# A helical minibinder for a poppy nucleoplasmin-like domain

The target was a nucleoplasmin-like domain-containing protein from Papaver nudicaule: MAFWSIELEPDKPFTHRFDKALGRLHISQATLGKGIIFSDYDDIRRYDKECVVQCIVGDKGPFTLCTMRLDSQKHRVSLDIEFEEEDVDVVFIVNGNRYVHLTGYYLGNNHHTEGNVPRYNFS

The starting binder had 79 residues: NNLDKEFRNQLLANIIIGFFEFSERIPKSERRQALENFLQSELFKKLSVEQLKSLFERAGKEEPQYADLAEEFIKIIEQ

This is the structural model for those sequences.
């Protein structure tokens, strides 16, 4: 297993390509990052826009993973998302005015003693 | 500016909590190497030992289930 994280820029899709050596990606958390708009007109009432984190799995989606806001208690969100398809790229998108950090880990292609690896359908 | 620093510290602490969640899923014997790899990332590689300890303490206090992991990693960071 290997730790994984990515900083997603708003409105700039990031493509995660499947790597057989690392195995399936599990996403465990999303965290609000820095803002992308720095202007004199930014105040508290206008800073807190909802950020929507989405993904496209191959040719399917977009699927909403979570929503986040700075002035709410939703600036760190637990996730339990796993991509079952081994040969399918996943595109991550943030709609909003802040970066979002995803954290998780690769499950690896290592075989456990039993050889059992849980699988979750993402839908 | 002080709000920006607090926001960045909270962001880094949140990422560390994600790392704790990963760390509990690997053998204890692998945790030192995992920590060393994690601290070489762009977000953490230029932080001082004192800054890293403070952030790991903050993460462990925010998620008490990881307090033992936080203490373990702080001891490694101090070395």
């Amino acid at each position: 297993m290997a730790f994984w994280s990515i900083e997603l820029e708003p409105d700039k899709p990031f493509t995660h390509r499947f790597d057989k050596a690392l195995g399936r990606l599990h996403i465990s958390q999303a965290t609000l990052g820095k803002g992308i708009i720095f202007s004199d007109y930014d105040d508290i009432r206008r800073y807190d826009k909802e950020c929507v984190v989405q993904c496209i799995v191959g040719d399917k989606g977009p699927f909403t993973l979570c929503t986040m806001r700075l002035d709410s208690q939703k600036h760190r969100v637990s996730l339990d998302i796993e991509f079952e398809e081994e040969d399918v790229d996943v595109v991550f998108i943030v709609n909003g005015n802040r970066y979002v950090h995803l954290t998780g880990y690769y499950l690896g292609n290592n075989h456990h003693t039993e050889g059992n690896v849980p699988r979750y359908n993402f839908s | 500016n002080n709000l920006d620093k607090e926001f960045r510290n909270q962001l880094l602490a949140n990422i560390i909590i994600g790392f704790f969640e990963f760390s509990e899923r690997i053998p204890k014997s692998e945790r030192r190497q995992a920590l060393e790899n994690f601290l070489q990332s762009e977000l953490f590689k230029k932080l001082s030992v004192e800054q890293l300890k403070s952030l790991f303490e903050r993460a462990g206090k925010e998620e008490p289930q990881y307090a033992d992991l936080a203490e373990e990693f702080i001891k490694i960071i101090e070395q």

The site lay mostly on the target's strands. The binder's first helix ran from target Leu70, past Thr31, His101 and Arg76, to a largely nonpolar patch formed by Met1, Phe3 and Tyr105. All structures and binding outcomes here were computational estimates, and none was measured. Each candidate added mutations to the best design so far and was compared with it.

## The contact face of helix 1

The first candidate was Ile17Val/Glu21Asp/Arg25Gln/Ile26Phe. Ile17 had rested against target Arg76, Glu21 had grazed Ser28, Ile26 had contacted Met1, and Arg25 had touched Met1 and hydrogen-bonded to Tyr105. With these mutations, the binder was predicted to hold the target far less firmly. Gln25 lost the hydrogen bond and binder Phe7 left target Leu70, but most contacts survived, leaving so large a drop unexplained.

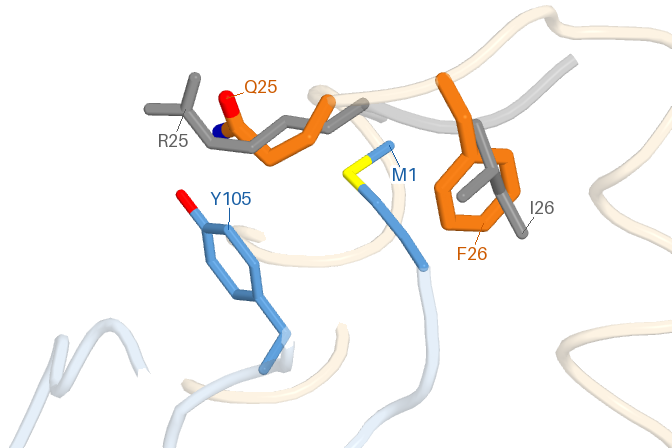
Arg25Gln and Ile26Phe beside target Met1 and Tyr105, with old side chains gray, new ones orange and target residues blue. Dashes in these pictures mark polar contacts in a single prediction; only those that persist from model to model count as bonds in the text.

Next came Asp4Glu/Phe7Ile/Gln10Arg/Leu43Asn. Asp4 had lacked a steady partner, Phe7 had covered target Gly33 and Leu70, and Gln10 and Leu43 had brushed His75 and His101, respectively. Predicted binding was stronger, and all four mutations were carried forward. Glu4 formed a salt bridge with target Arg98 and a hydrogen bond with Tyr47, plausibly because glutamate reaches one carbon farther than aspartate. Ile7 met target Leu70 and Arg98, and Arg10 settled against His75, so credit could not be assigned singly.

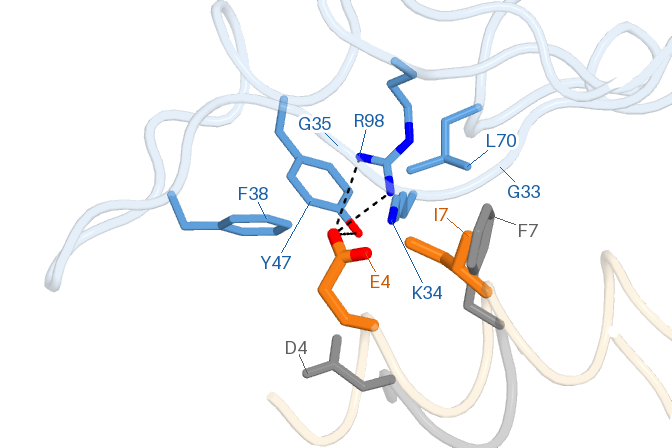
Phe7Ile and Asp4Glu near target Gly33, Tyr47, Leu70 and Arg98.

In Arg8Gln/Gly18Ser/Glu21Arg, Arg8 had made no lasting contact, Gly18 had skimmed target Phe3, Gln29 and Thr103, and Glu21 had hydrogen-bonded to Ser28. This variant's modelled affinity rose, making it the best design so far. Ser18 fitted against glycine's former neighbors and hydrogen-bonded to target Ser28 and Thr103, suggesting that its small hydroxyl side chain filled a polar gap. Arg21 bonded to the target backbone at Ser28 and Leu79, and may also have helped.

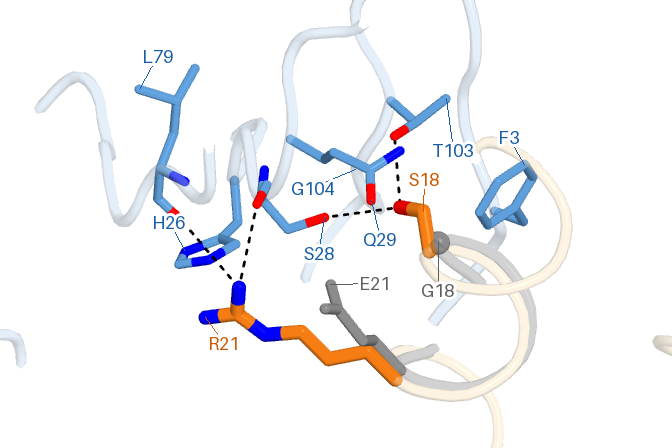
Gly18Ser and Glu21Arg with target Phe3, Ser28, Gln29, Leu79 and Thr103.

## Around target Leu70, His75 and His101

Arg10Leu/Arg21Glu/Lys61Glu replaced Arg10, by now hydrogen-bonded to target His75 and the Leu70 backbone, along with the backbone-binding Arg21 and the unengaged Lys61. The prediction was looser binding. Leu10 still touched target His75, while Glu21 only grazed Ser28. Neither side chain can donate a hydrogen bond to a backbone carbonyl, which may have contributed.

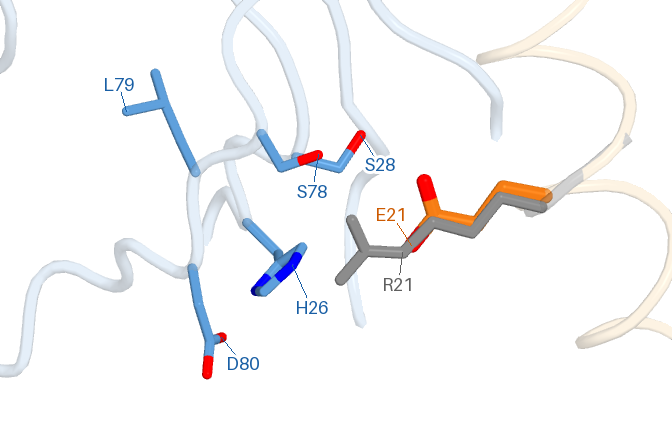
Arg21Glu near target Ser28 and Leu79.

Ile7Phe/Phe22Gly/Arg25Leu changed both ends of the helix. Ile7 had lain against target Tyr47 and Leu70, Phe22 across Met1, Ala2, Phe3 and Tyr105, and Arg25 beside Met1 and Tyr105. The computed hold on the target was much weaker. Gly22 left the nonpolar patch nearly bare, a likely cost, and Leu25 kept only Tyr105. Phe7 contacted target Asp40 and Leu70, and binder Glu4 lost its salt bridge.

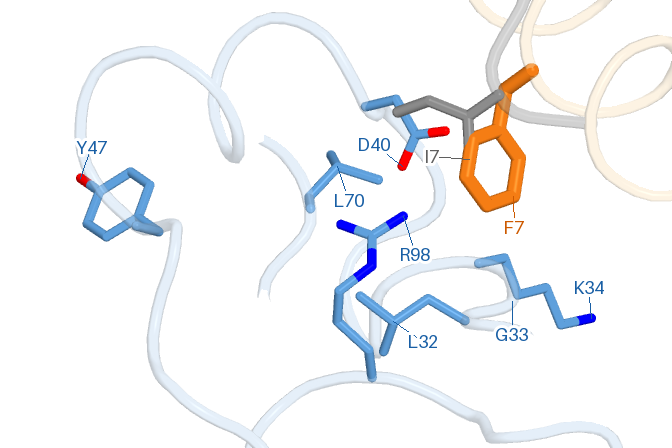
Ile7Phe among target Asp40, Tyr47, Leu70 and Arg98.

Arg10Gln/Leu11Val/Asn14Thr/Glu62Leu centered on the middle of the helix. Beside Arg10, Leu11 had touched target Thr31, Gly33 and His101, and Asn14 had hydrogen-bonded to Gln29, Thr31 and His75; Glu62 had brushed Arg76. Predicted binding was far weaker. Gln10 and Leu62 found no steady partner, Val11 lost target Gly33, and Thr14 lost the His75 bond. Valine and threonine branch close to the backbone and favor helices only weakly, so shape may have mattered alongside the lost contacts.

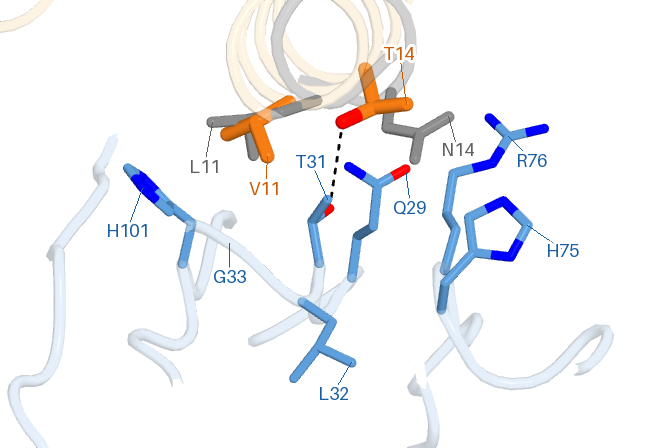
Asn14Thr and Leu11Val facing target Thr31, Gly33, His75 and His101.

Glu4Leu/Leu11Tyr/Phe22Ile altered Glu4, the partner of target Tyr41, Tyr47 and Arg98, together with Leu11 over Gly33 and Phe22 on the nonpolar patch. Modelled affinity sank far below that of the best design so far. No reliable bound arrangement emerged, so a missing charge, a crowding tyrosine and a poorly fitting isoleucine all remained possible causes.

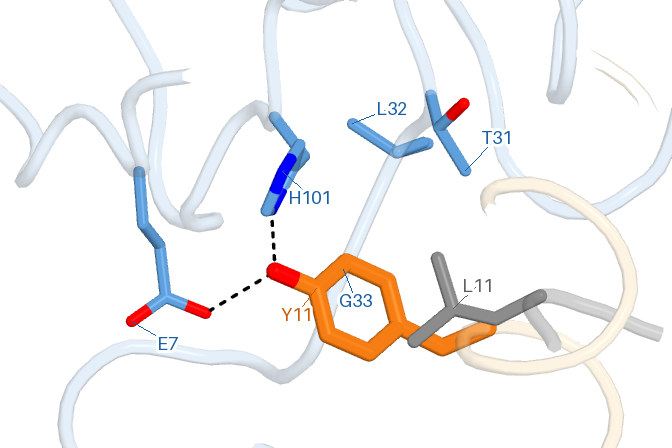
Leu11Tyr with target Thr31, Gly33 and His101.

Arg10Gln/Leu11Ala/Arg21Glu removed the arginines bonded to target His75 and the backbone, and shortened the leucine beside His101. The calculations pointed to roughly steady binding. All three replacements made only glancing contact, so the contacts did not explain this tolerance. Neither those arginines nor a large residue 11 appeared essential.

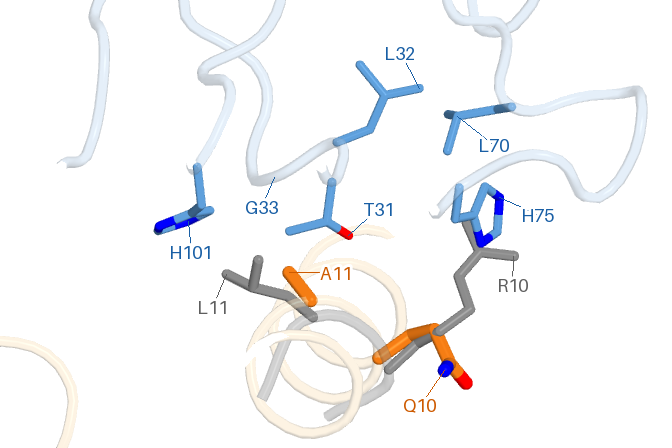
Leu11Ala and Arg10Gln near target Thr31, Leu70, His75 and His101.

In Leu3His/Arg10Gln/Ile17Ala/Phe19Arg, the old side chains had met target Tyr47, His75, Arg76 and Phe3, respectively. The binder was predicted to grip far less firmly. It adopted a different pose, with Gln10 against target Ile56, Pro62 and Ile93, and Arg19 against Ile44. Because Gln10 had just been tolerated, the loss of nonpolar surface at the other positions seemed a likelier cause.

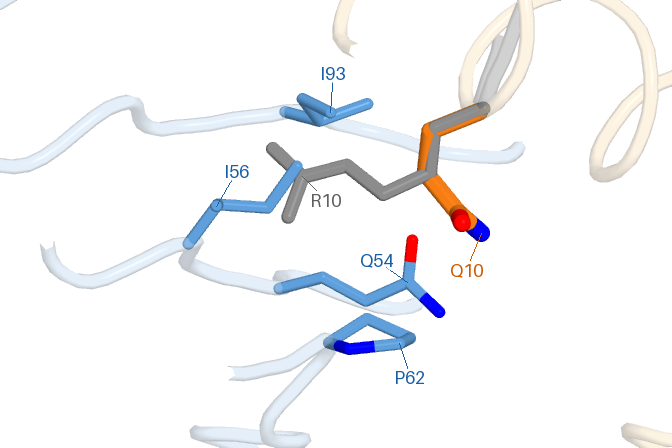
Arg10Gln near target Ile56, Pro62 and Ile93, with the old binder laid onto the new pose.

Leu3Phe/Leu11Met/Phe19Trp/Arg25Ser replaced residues touching target Tyr47, His101, Phe3 and Tyr105, respectively. Computed binding was about the same. Binder Phe3 found target Ile44 and Leu70, Met11 lay along Leu32, Gly33 and His101, and Trp19 stayed on target Phe3. Keeping these positions hydrophobic probably preserved the fit. Ser25 touched only Met1, suggesting that the Tyr105 hydrogen bond was dispensable.

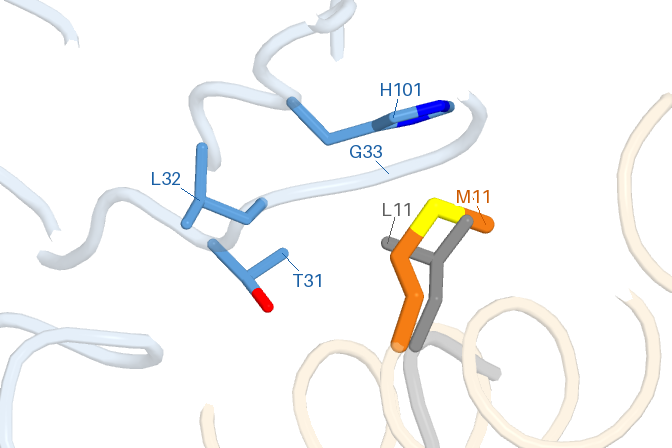
Leu11Met beside target Thr31, Leu32, Gly33 and His101.

## Target Arg98 and the Phe3 patch

Glu4Gln/Phe19Trp/Ile26Thr changed the partners of target Arg98, Phe3 and Met1, respectively. The variant's predicted affinity fell steeply. Neutral Gln4 lost the salt bridge and the Tyr47 bond, and Thr26 scarcely reached Met1. Trp19 had been tolerated before, which cast suspicion on those two, although binder Ile15 and Ser18 also lost target Phe3.

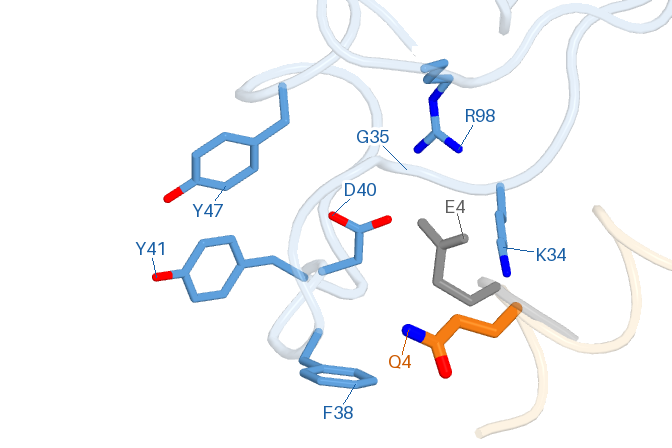
Glu4Gln near target Phe38, Tyr41, Tyr47 and Arg98.

Glu4Asp/Ser18Gly/Arg21Glu/Glu57Lys restored three starting residues, replacing the partners of target Arg98, Thr103 and Leu79, and also changed the noncontacting Glu57. Much looser binding was predicted. Asp4 kept the charge but found no steady partner, and Gly18 could not retain serine's hydrogen bonds. Since Glu21 had been tolerated once, these losses were the more plausible explanation.

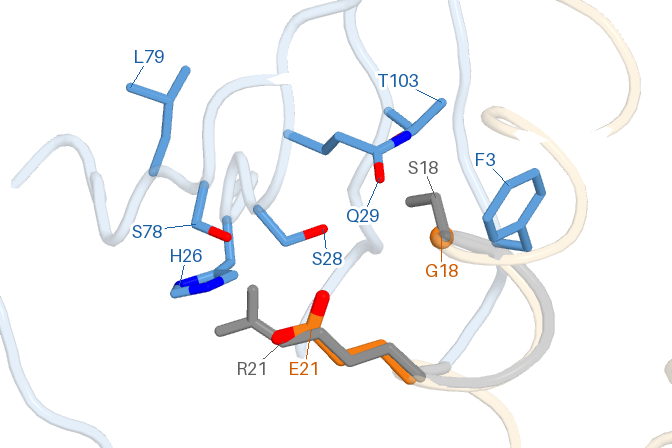
Ser18Gly and Arg21Glu with target Phe3, Ser28, Leu79 and Thr103.

Ile7Val/Leu11Met/Phe22Leu exchanged the hydrophobic residues facing target Leu70, His101 and the Phe3 patch. In the model, the binder held on about as firmly as before. Val7 and Met11 kept Leu70 and His101, respectively, and Leu22 still covered target Met1, Phe3 and Tyr105. Position 22 apparently needed suitably shaped nonpolar bulk, but not necessarily a ring.

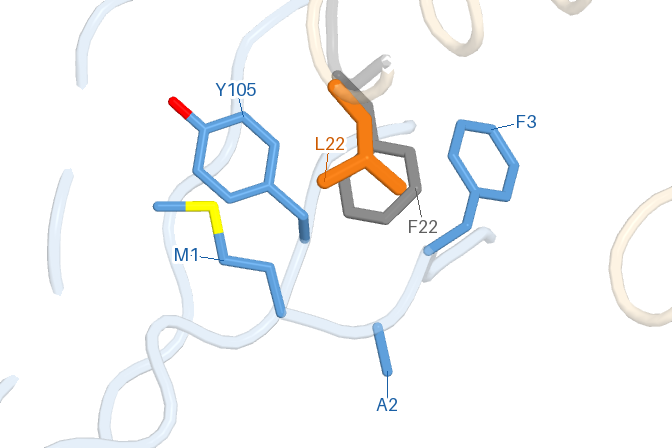
Phe22Leu against target Met1, Ala2, Phe3 and Tyr105.

Glu4Met/Phe22Glu/Ile26Met replaced the glutamate paired with target Arg98 and two residues contacting Met1. Predicted binding was far weaker, and the binder could not be placed with confidence. Methionine cannot form a salt bridge, and a carboxylate is costly to bury in a nonpolar patch, so either end might have been responsible.

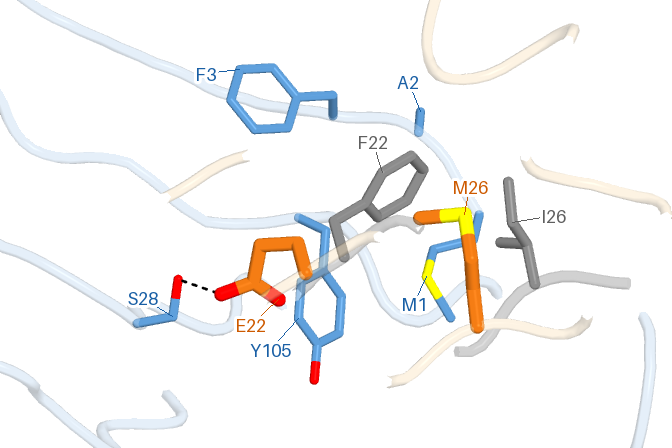
Phe22Glu and Ile26Met with target Met1, Phe3 and Tyr105.

## Around target Gln29, Arg76 and Thr103

Glu4Asp/Asn14Asp/Arg21Glu/Arg25Phe altered the hydrogen-bonding partners of target Tyr47, Thr31 and His75, Leu79, and Tyr105, in that order. Computed affinity dropped sharply. Asp14 gained a salt bridge to target Arg76 but lost the Thr31 and His75 bonds, while Asp4 again missed Arg98. The new charge pair evidently did not offset the combined losses.

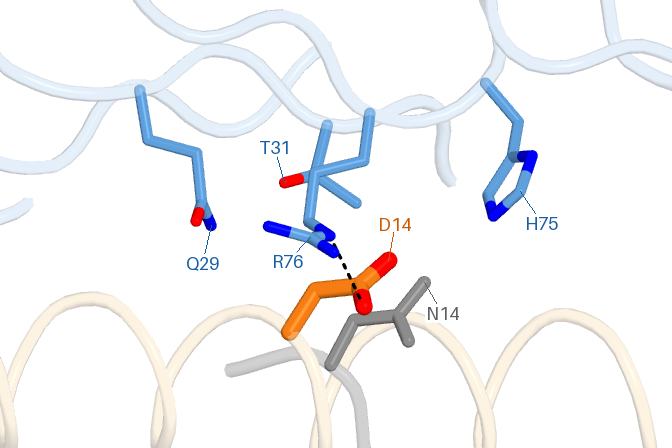
Asn14Asp among target Gln29, Thr31, His75 and Arg76.

Glu4Met/Ile15Arg/Glu62Asp replaced Glu4 at target Arg98, Ile15 against Phe3, His101 and Thr103, and Glu62 at the fringe of Arg76. The prediction was much looser binding, with no trustworthy pose. A long, charged arginine may have suited isoleucine's enclosed position poorly, but the simultaneous loss of Glu4 prevented a firm conclusion.

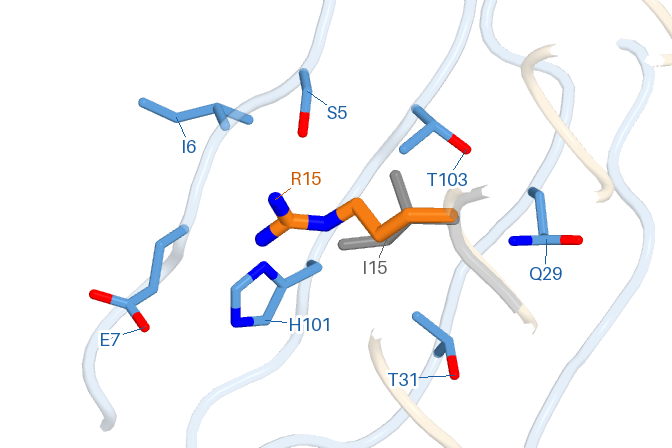
Ile15Arg near target His101 and Thr103, with the variant laid onto the earlier design's pose.

Leu11Val/Ile15Ala/Phe38Ile shrank the side chains touching target Gly33, Thr103 and Phe3, respectively. The modelled grip was far weaker. Val11 lost Gly33, Ala15 only skimmed the target, and Ile38 kept Phe3. Binder Asn14 also lost its bonds to target Thr31 and His75 while gaining one to Arg76. As alanine had been tolerated at position 11, missing bulk more likely mattered at position 15.

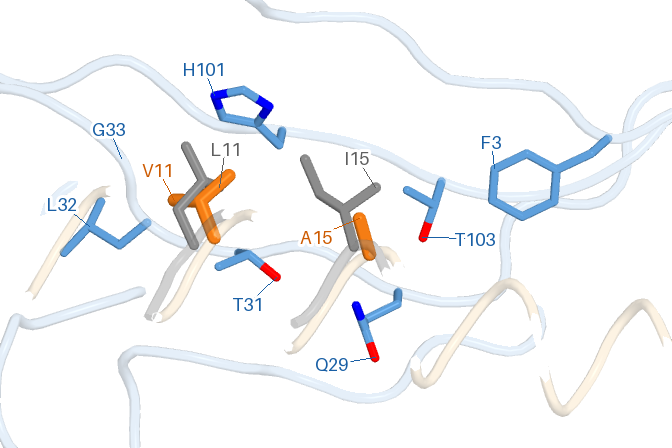
Leu11Val and Ile15Ala facing target Phe3, Thr31, His101 and Thr103.

In Phe19Tyr/Arg21His/Glu62Trp/Glu63Gln, Phe19 had touched target Phe3, Arg21 had bonded to the backbone, Glu62 had brushed Arg76, and Glu63 had formed a salt bridge with it. Predicted binding was essentially unchanged. Tyr19 preserved the aromatic contact, while His21 and Gln63 lost their predecessors' polar bonds. Those peripheral bonds probably contributed little, perhaps because water competed for them.

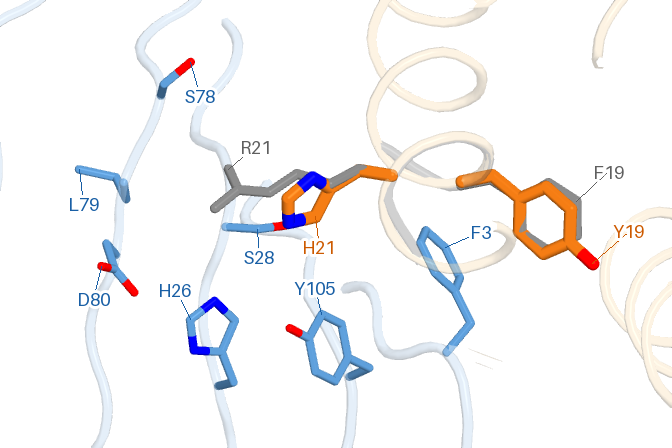
Arg21His and Phe19Tyr near target Phe3, Ser28, Leu79 and Tyr105.

Leu3Ile/Ile7Leu/Ser18Leu changed two residues touching target Tyr47 and the serine bonded to Ser28 and Thr103. Expected affinity fell well below that of the best design so far. Ile3 and Leu7 both lost Tyr47. Leu18 still met target Gln29 and Thr103 but lacked a hydroxyl, and its bulk may have displaced the helix, since binder Arg10 and Leu11 also lost contacts.

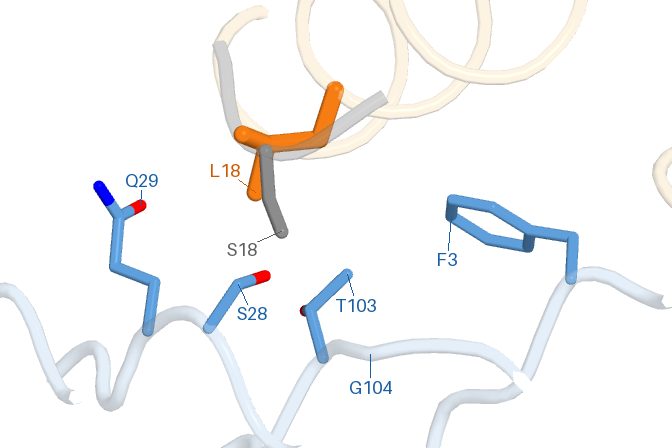
Ser18Leu beside target Phe3, Ser28, Gln29 and Thr103.

## The whole interface

The best design overall combined Asp4Glu/Phe7Ile/Gln10Arg/Leu43Asn with Arg8Gln/Gly18Ser/Glu21Arg. It had a confidently modelled interface and was predicted to bind far more strongly than the start.

Its sequence was: NNLEKEIQNRLLANIIISFFRFSERIPKSERRQALENFLQSENFKKLSVEQLKSLFERAGKEEPQYADLAEEFIKIIEQ

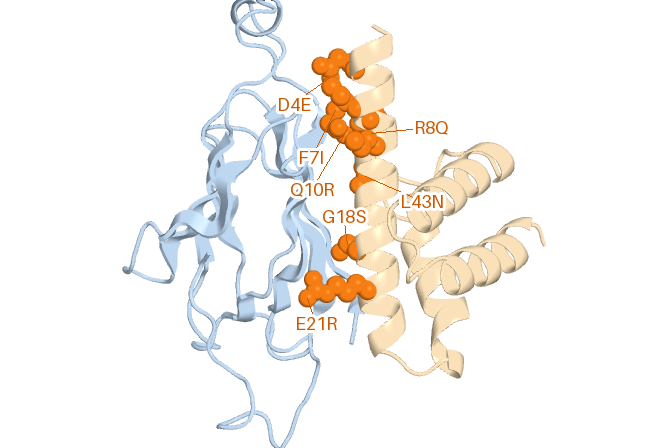
The final complex, with the target pale blue, the binder pale orange and side chains that differ from the start as orange spheres.

Because mutations always came in groups, each positional preference remained an inference. The predictions favored a helix anchored by glutamate at binder position 4, with both the charge and the reach to meet target Arg98 and Tyr47. In the middle they favored Asn14 bonding to target Thr31 and His75, a hydrophobic Ile15 against His101 and Thr103, and a small, polar Ser18 between Ser28 and Thr103. The target's Met1, Phe3 and Tyr105 patch was best served by phenylalanine or leucine at binder position 22, an aromatic at 19 and isoleucine at 26.

Binder position 7 accepted isoleucine or valine, and position 11 accepted leucine, methionine or alanine. Positions 10, 21, 25 and 63 could give up polar bonds with little predicted cost in some combinations. The predictions argued against shortening or neutralizing Glu4, replacing Asn14, shrinking Ile15 or Ile17, putting glycine or leucine at 18, using valine or tyrosine at 11, and introducing charge at 15, 19 or 22.